# Reshaping a nanobody interface, one mutant at a time

A tryptophan lies next to last in the target chain, in a tail it shares with proline, glycine and arginine. That tail, a helix and nearby strands and loops formed the site on UPF0102 protein A2083_08555, from unclassified Gemmatimonadota.

Target sequence: MLKSDPSTWTDPRHRAGVAAERLAAELLRREGYEVLEHRYRFHRHDVDLVARRGATVVFVEVKVRTGTAYGGAAQAITPRKRLELTRAASAWLQRHGRPEDGARFDVIAVDADRVEWLQSAFRPGWR

Starting nanobody (VHH): QVQLQESGGGLVQPGGSLRLSCAASGTTFSRSGMGWYRQAPGKERELVASIYNGVLKFYAESVEGRFTISRDNVKNTLYLQMNSLKPEDTAMYYCRDNDSGSWGQGTQVTVSS

Backbone model:
Amino acid sequence: MLKSDPSTWTDPRHRAGVAAERLAAELLRREGYEVLEHRYRFHRHDVDLVARRGATVVFVEVKVRTGTAYGGAAQAITPRKRLELTRAASAWLQRHGRPEDGARFDVIAVDADRVEWLQSAFRPGWR
Amino acid sequence: QVQLQESGGGLVQPGGSLRLSCAASGTTFSRSGMGWYRQAPGKERELVASIYNGVLKFYAESVEGRFTISRDNVKNTLYLQMNSLKPEDTAMYYCRDNDSGSWGQGTQVTVSS
């Protein structure tokens, strides 16, 4: 018995998450980034997208909004999520990074077809 | 208490290079993060570069591609290699250990044509 194809799931939240990640990836490509990873897994944590432009590697958290649930991409990432992203980014850079690569952590919030992109949403150990 | 001492500043012509050092004493560098900041006269102190876990490096857009942060855990020293220096890089440069909140005394970098 094959594992179910994610596209056959009826969970609206899963389908909305997949659609939002696709929109975010297209935004990144339009802005000159090469998308390197979709849902990079490190232990039990995922990074929604990993992308590169020049010597900058961006680790992206994609947020899906429904209605007015969020104030926008400027909403803070929780301390727990910051730690998770930091650990995953460290692992990715150790395996795939170049010595000159800098890192950046971004949030892309998607509300229907509207997309907000907050670059440098946080820096580990700085707030 | 960690104590930080910067060195390596000076006067340099545009296009030149400098390497800043930040020696830590009193304890070892924090694991979470270290950084270089700068403050020009009349301006707010701004982050220039930071390093976390020895591998995550962050750069201000204005210095990307020109500056490189690194850390030597044996010497307990943080470095900032500054290449292709511009007059706008003129500032007092400070080292910071973000876990303790400690700052160094600063080292002056002056880039003049």

All structures and outcomes here were computed, so better and worse refer to predictions and never to measured affinity. Residues are numbered sequentially along each chain, without an antibody numbering scheme.

The starting binder relied mostly on CDR2. Its Y52 rested on target T86 and P124, its V55 on target S90 and Q94, and its L56 on the hydrophobic target residues A89, L93 and F105.

## 1. F29S+F58H

The modeled complex suggested that F29S+F58H tightened binding relative to the starting design. In CDR2, F58 had lain against target A103, F105, R123 and P124, whereas the smaller, more polar histidine kept only R123. Position 29 in CDR1 had no lasting contact before or after.

These contacts did not explain the gain, and neither mutation could be credited alone. Both entered the running best.

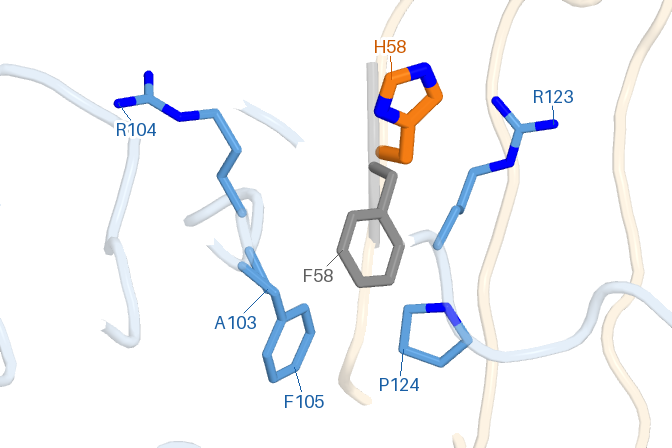
F58H beside target A103, F105, R123 and P124, with the old side chain gray, the new one orange and target residues blue. Only one of the repeated predictions is pictured each time, with dashes for its possible hydrogen bonds; the description keeps to bonds found in a majority of the models.

## 2. R31N+Y52W

With R31N+Y52W, the predicted complex seemed far more loosely bound. R31 in CDR1 had made no stable contact, while Y52 had covered target T86, P124 and G125. The mutant could not be placed reliably, so the effect of a larger ring could not be separated from that of a lost charge. The pair was dropped.

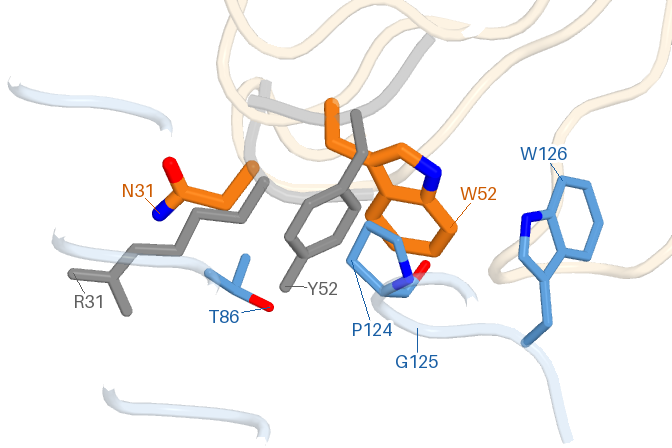
Y52W and R31N, shown with target T86, P124, G125 and W126.

## 3. S30N+S50E

The S30N+S50E mutant was predicted to bind about as well as the running best. S50 in CDR2 had only grazed target R123, and the longer, negatively charged glutamate formed a salt bridge with it. Position 30 in CDR1 stayed out of the interface.

A salt bridge must repay the cost of stripping water from its charges, and in this setting it may only have broken even. Neither mutation was kept.

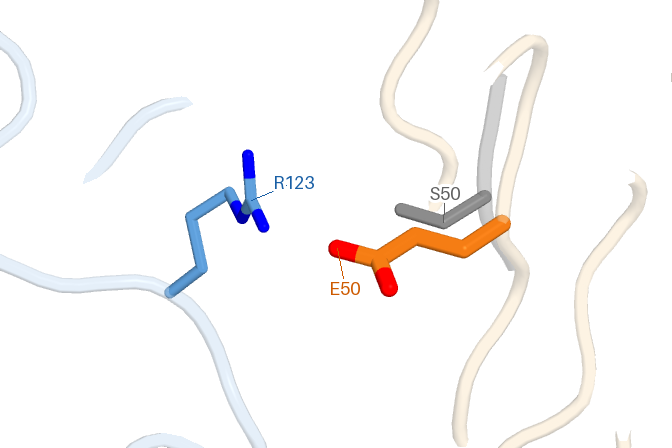
S50E next to target R123.

## 4. S50E+N98E

Modeling suggested that S50E+N98E strengthened binding over the running best. N98 in CDR3 had hydrogen-bonded to the backbone of target G125 and touched W126. Now both glutamates formed salt bridges with target R123, and E50 also met P124.

The pose shifted: framework Y37 gained a hydrogen bond to target R123, binder Y52 reached target W126, and binder L56 reached target A103, while binder H58 left R123. Arginine can engage several partners at once, which may explain why surrounding it helped. Both mutations were carried forward.

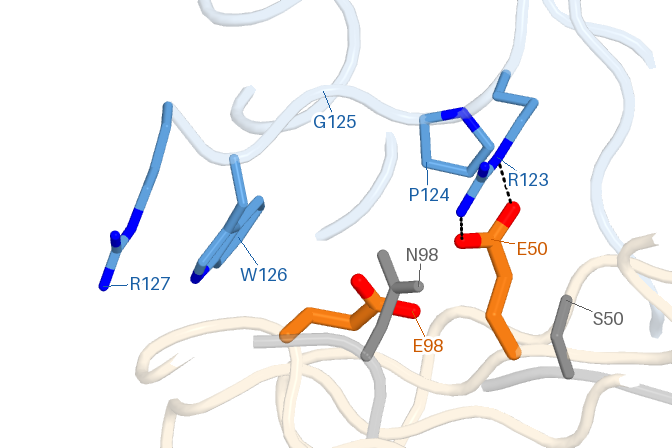
N98E and S50E beside the target tail from R123 to R127.

## 5. N53P+L56N

With N53P+L56N, the modeled complex appeared much weaker, and no dependable pose emerged. In CDR2, N53 had hydrogen-bonded to target S90 and touched W126, while L56 had nestled among target A89, S90, L93, A103, F105 and P124.

Proline has no hydrogen-bonding side chain, and asparagine is a poor match for a mostly greasy patch. Either could have done the damage, and both were discarded.

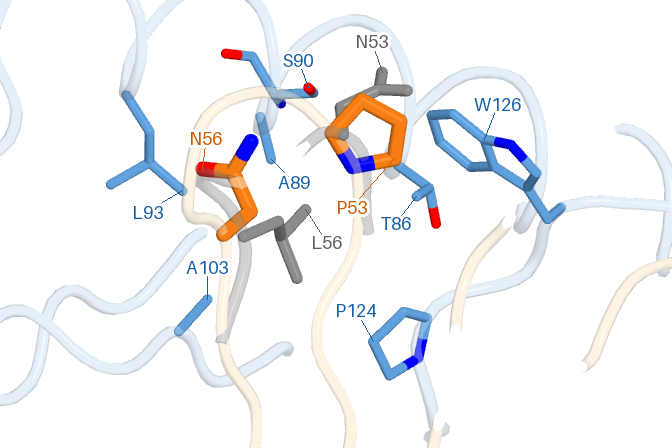
L56N and N53P laid onto the earlier pose, near target A89, S90, L93 and W126.

## 6. Y52W

The Y52W mutant probably bound better, according to the prediction. Tyrosine had touched target P124 and W126, whereas the broader tryptophan ring spanned T86, P124 and G125, plausibly bridging helix and tail. Binder N53 took over from L56 in pressing against target S90.

Y52W was kept. Its earlier failure may have reflected R31N or the different pose before the glutamates arrived.

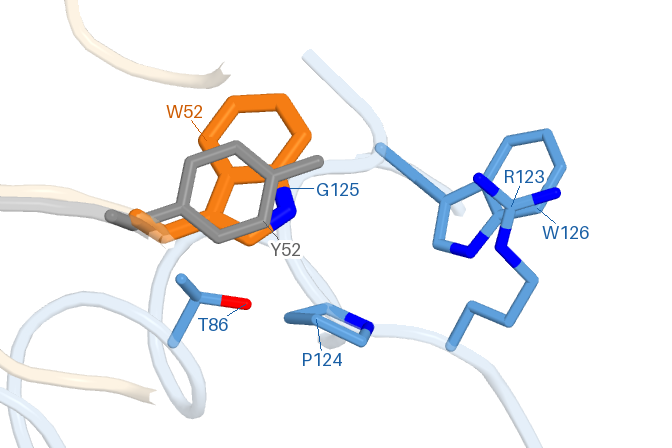
Y52W among target T86, P124, G125 and W126.

## 7. V55P

The computed complex indicated that V55P greatly loosened binding. Proline touched the same target residues as valine: S90, L93 and Q94. Elsewhere, however, binder N53 lost its hydrogen bond to target S90, and binder L47 and E50 lost their packing against target R123 and P124, respectively.

Proline restricts the backbone and removes its amide hydrogen, so it may have distorted CDR2. Valine stayed.

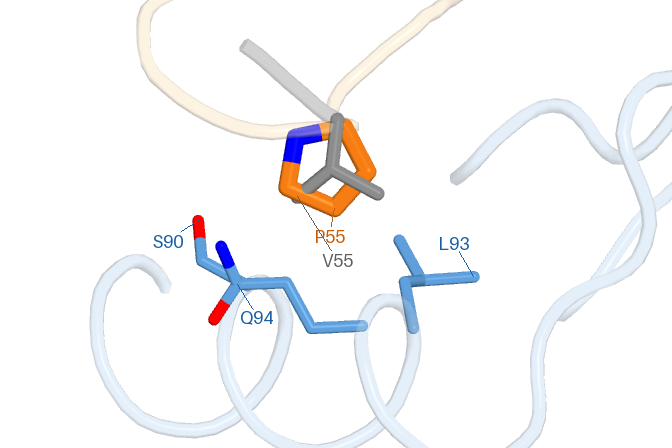
V55P facing target S90, L93 and Q94.

## 8. E50S

With E50S, the complex was predicted to be far less tightly bound. Restoring serine removed the salt bridge to target R123 and the contact with P124. Binder Y37 also lost its hydrogen bond to R123, and binder N53 and L56 lost some packing, although H58 returned to the arginine.

The glutamate that had seemed neutral earlier thus mattered here, probably as part of the network with Y37 and E98. E50 was retained.

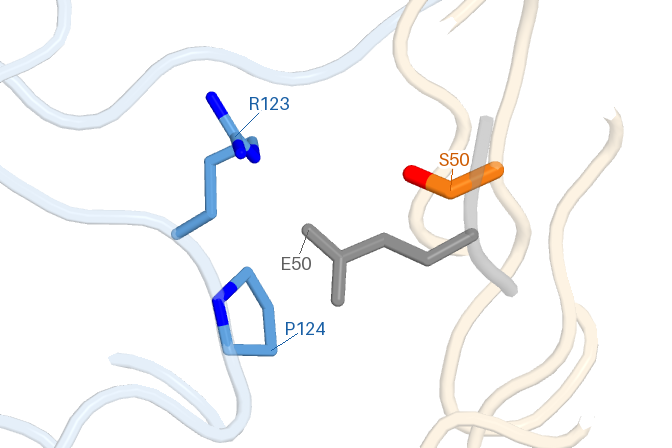
E50S beside target R123 and P124.

## 9. D99L

The D99L mutant was expected to bind about as well as the running best. D99 in CDR3 had only brushed target R127, while leucine leaned on target W126. Exchanging a marginal charge contact for a hydrophobic one brought no clear benefit, and the mutation was left out.

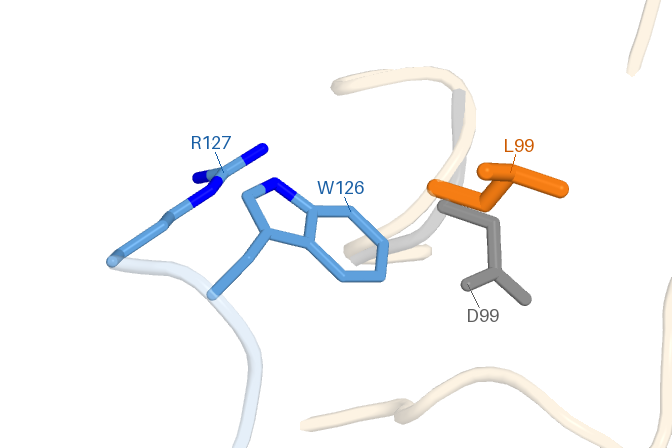
D99L near target W126 and R127.

## 10. T28I+D99L

The model suggested that T28I+D99L left binding essentially unchanged. L99 again traded a glancing contact with target R127 for one with W126, and position 28 in CDR1 remained uninvolved. Binder R31 came near target R87, a pairing of positive charges with no evident net cost. The running best stood.

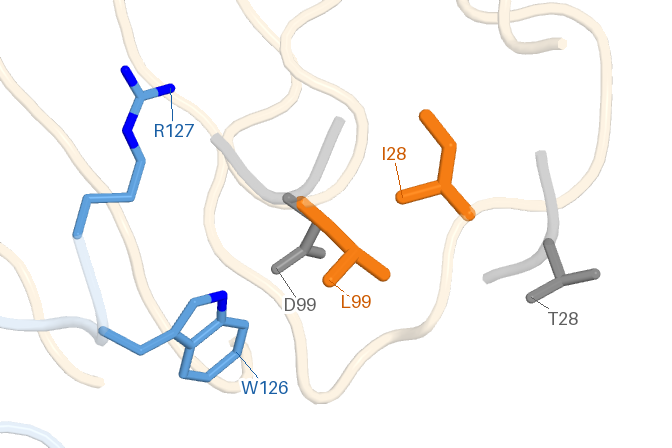
D99L and T28I, shown with target W126 and R127.

## 11. W52F

With W52F, the computed complex looked far more loosely bound. Phenylalanine touched target P124 and W126, as tyrosine had, but gave up the tryptophan's contacts with T86 and G125. Binder N53 also stopped resting against target S90.

An aromatic ring alone was apparently insufficient, and the reach of the larger indole seemed to matter. W52 remained.

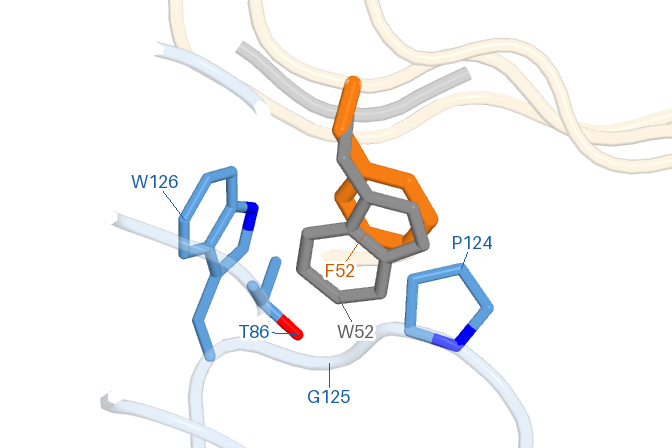
W52F among target T86, P124, G125 and W126.

## 12. N53T

The N53T mutant probably bound about equally well, by the model's estimate. Threonine preserved the hydrogen bond to target S90 while shifting its packing from S90 to W126, and binder L56 replaced V55 against S90.

Both small polar side chains could supply the bond, which may explain the tolerance. With no gain, N53 stayed.

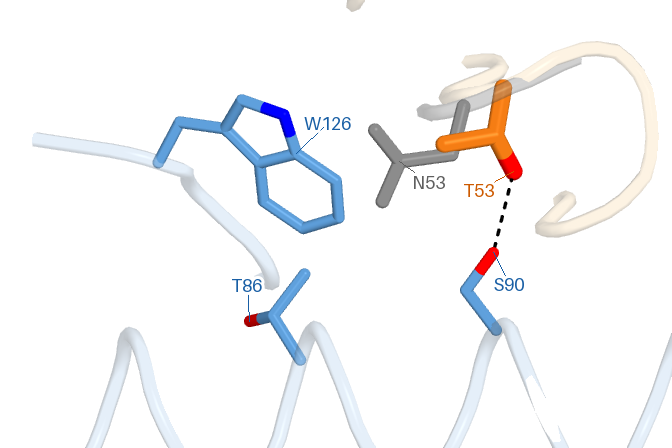
N53T beside target T86, S90 and W126.

## 13. N53D+L56F

The modeled complex suggested that N53D+L56F sharply weakened binding. Aspartate lost the hydrogen bond to target S90 and only skimmed T86 and P124. Phenylalanine kept most of the leucine's target neighbors but exchanged A103 for S90. Binder Y37 and L47 lost their hold on target R123, and binder E50 left target P124.

The bulkier ring may have displaced the binder, or the new charge may have been poorly accommodated. Neither mutation was adopted.

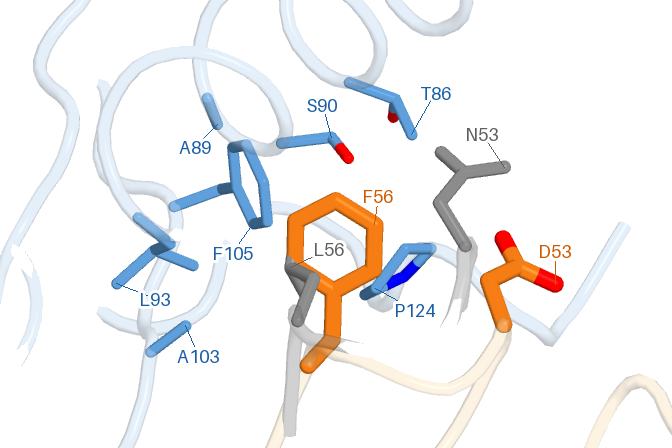
L56F and N53D near target T86, S90, L93, A103 and F105.

## 14. S32L+G33S

With S32L+G33S, the predicted complex seemed more tightly bound. Neither CDR1 position touched the target consistently, before or after, although binder H58 regained contact with target R123.

The effect was presumably indirect. Replacing a flexible glycine can steady a loop, but the contacts did not establish this or single out either mutation. Both were carried forward.

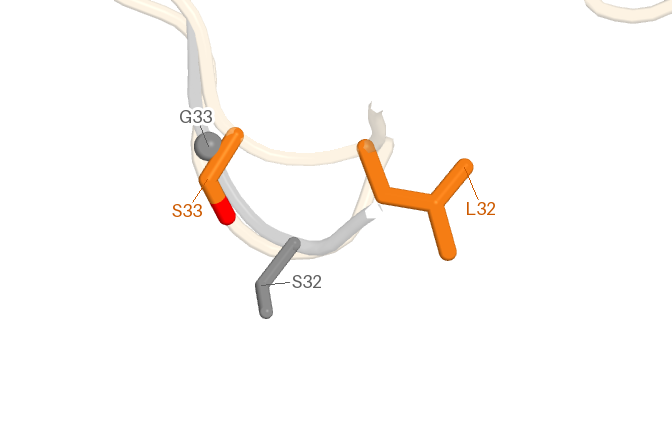
S32L and G33S with the old binder laid onto the new pose and no target residue close enough to draw.

## 15. N53D+V55Q

The N53D+V55Q mutant was predicted to bind worse. Aspartate again lost the bond to target S90, this time leaving the interface. V55 had sat against target S90 and L93, whereas the longer, polar glutamine scarcely reached S90 and Q94. Binder W52 picked up target L83, and binder L56 traded target T86 for S90.

A poorer grip on the helix was the likely cause, though each mutation's share was unclear. Both were set aside.

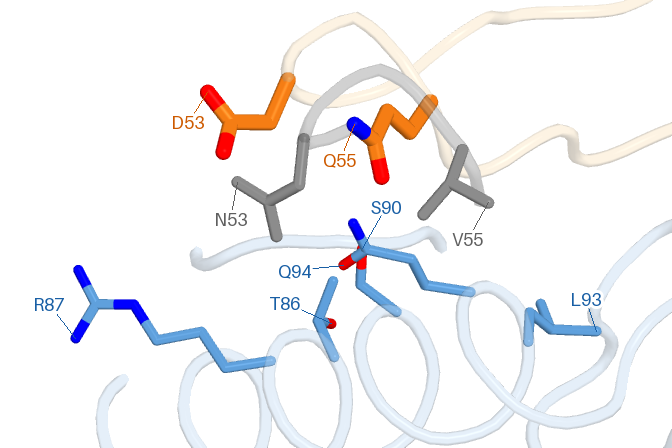
V55Q and N53D along target T86, R87, S90, L93 and Q94.

## 16. E50F+L56Y

Modeling indicated that E50F+L56Y loosened binding severely, leaving no trustworthy pose. Phenylalanine could not replace the salt bridge from binder E50 to target R123. Tyrosine added bulk and a hydroxyl where leucine had fitted against target A89, L93, A103 and F105. Either mismatch could have been responsible, and the running best was unchanged.

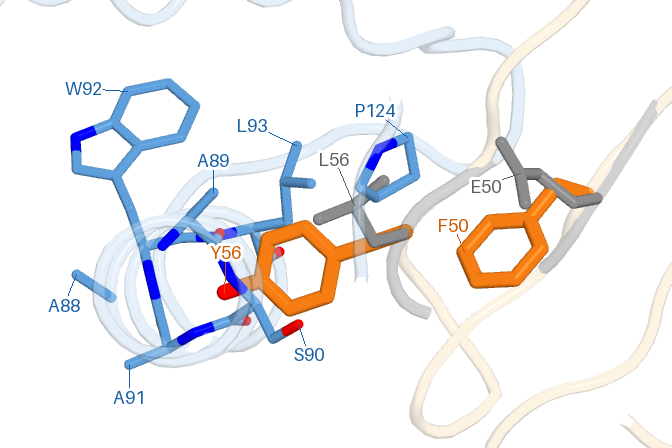
L56Y and E50F laid onto the earlier pose, near target A89, S90, L93 and P124.

## What the predictions favored

The best design came from mutant 14 and carried F29S+S32L+G33S+S50E+Y52W+F58H+N98E. It was predicted to bind far better than the start, with a confidently modeled interface.

Final sequence: QVQLQESGGGLVQPGGSLRLSCAASGTTSSRLSMGWYRQAPGKERELVAEIWNGVLKHYAESVEGRFTISRDNVKNTLYLQMNSLKPEDTAMYYCRDEDSGSWGQGTQVTVSS

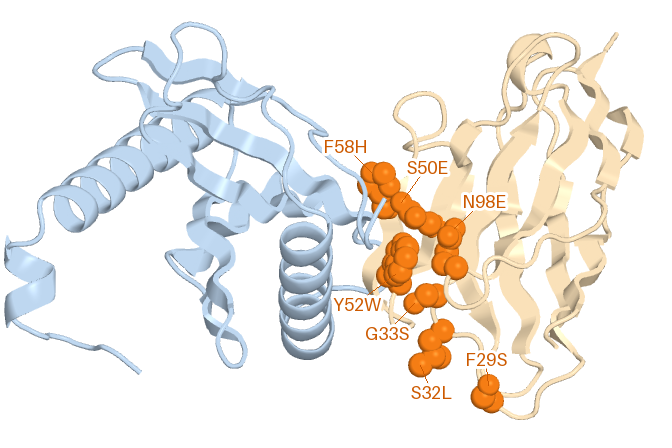
The whole final complex, with the target pale blue, the binder pale orange and side chains that differ from the start as orange spheres.

At the target's tail, the predictions favored surrounding R123 with binder glutamates at 50 and 98, supported by Y37, L47 and H58. In that setting they preferred tryptophan at 52, stretching from target T86 to P124, G125 and W126.

Along the target helix, they favored a small, neutral hydrogen-bonding residue at binder position 53 for target S90, with valine at 55 and leucine at 56 for the hydrophobic surface around target L93. Binder K57 hydrogen-bonded to the backbone of target P99 and A103, and binder E64 to target T56, though neither position was varied.

The predictions disfavored removing the acid at 50, shrinking the ring at 52 and placing proline at 55. Aspartate or proline at 53, glutamine at 55, and polar or aromatic residues at 56 also looked best avoided, although each was tested only alongside another mutation.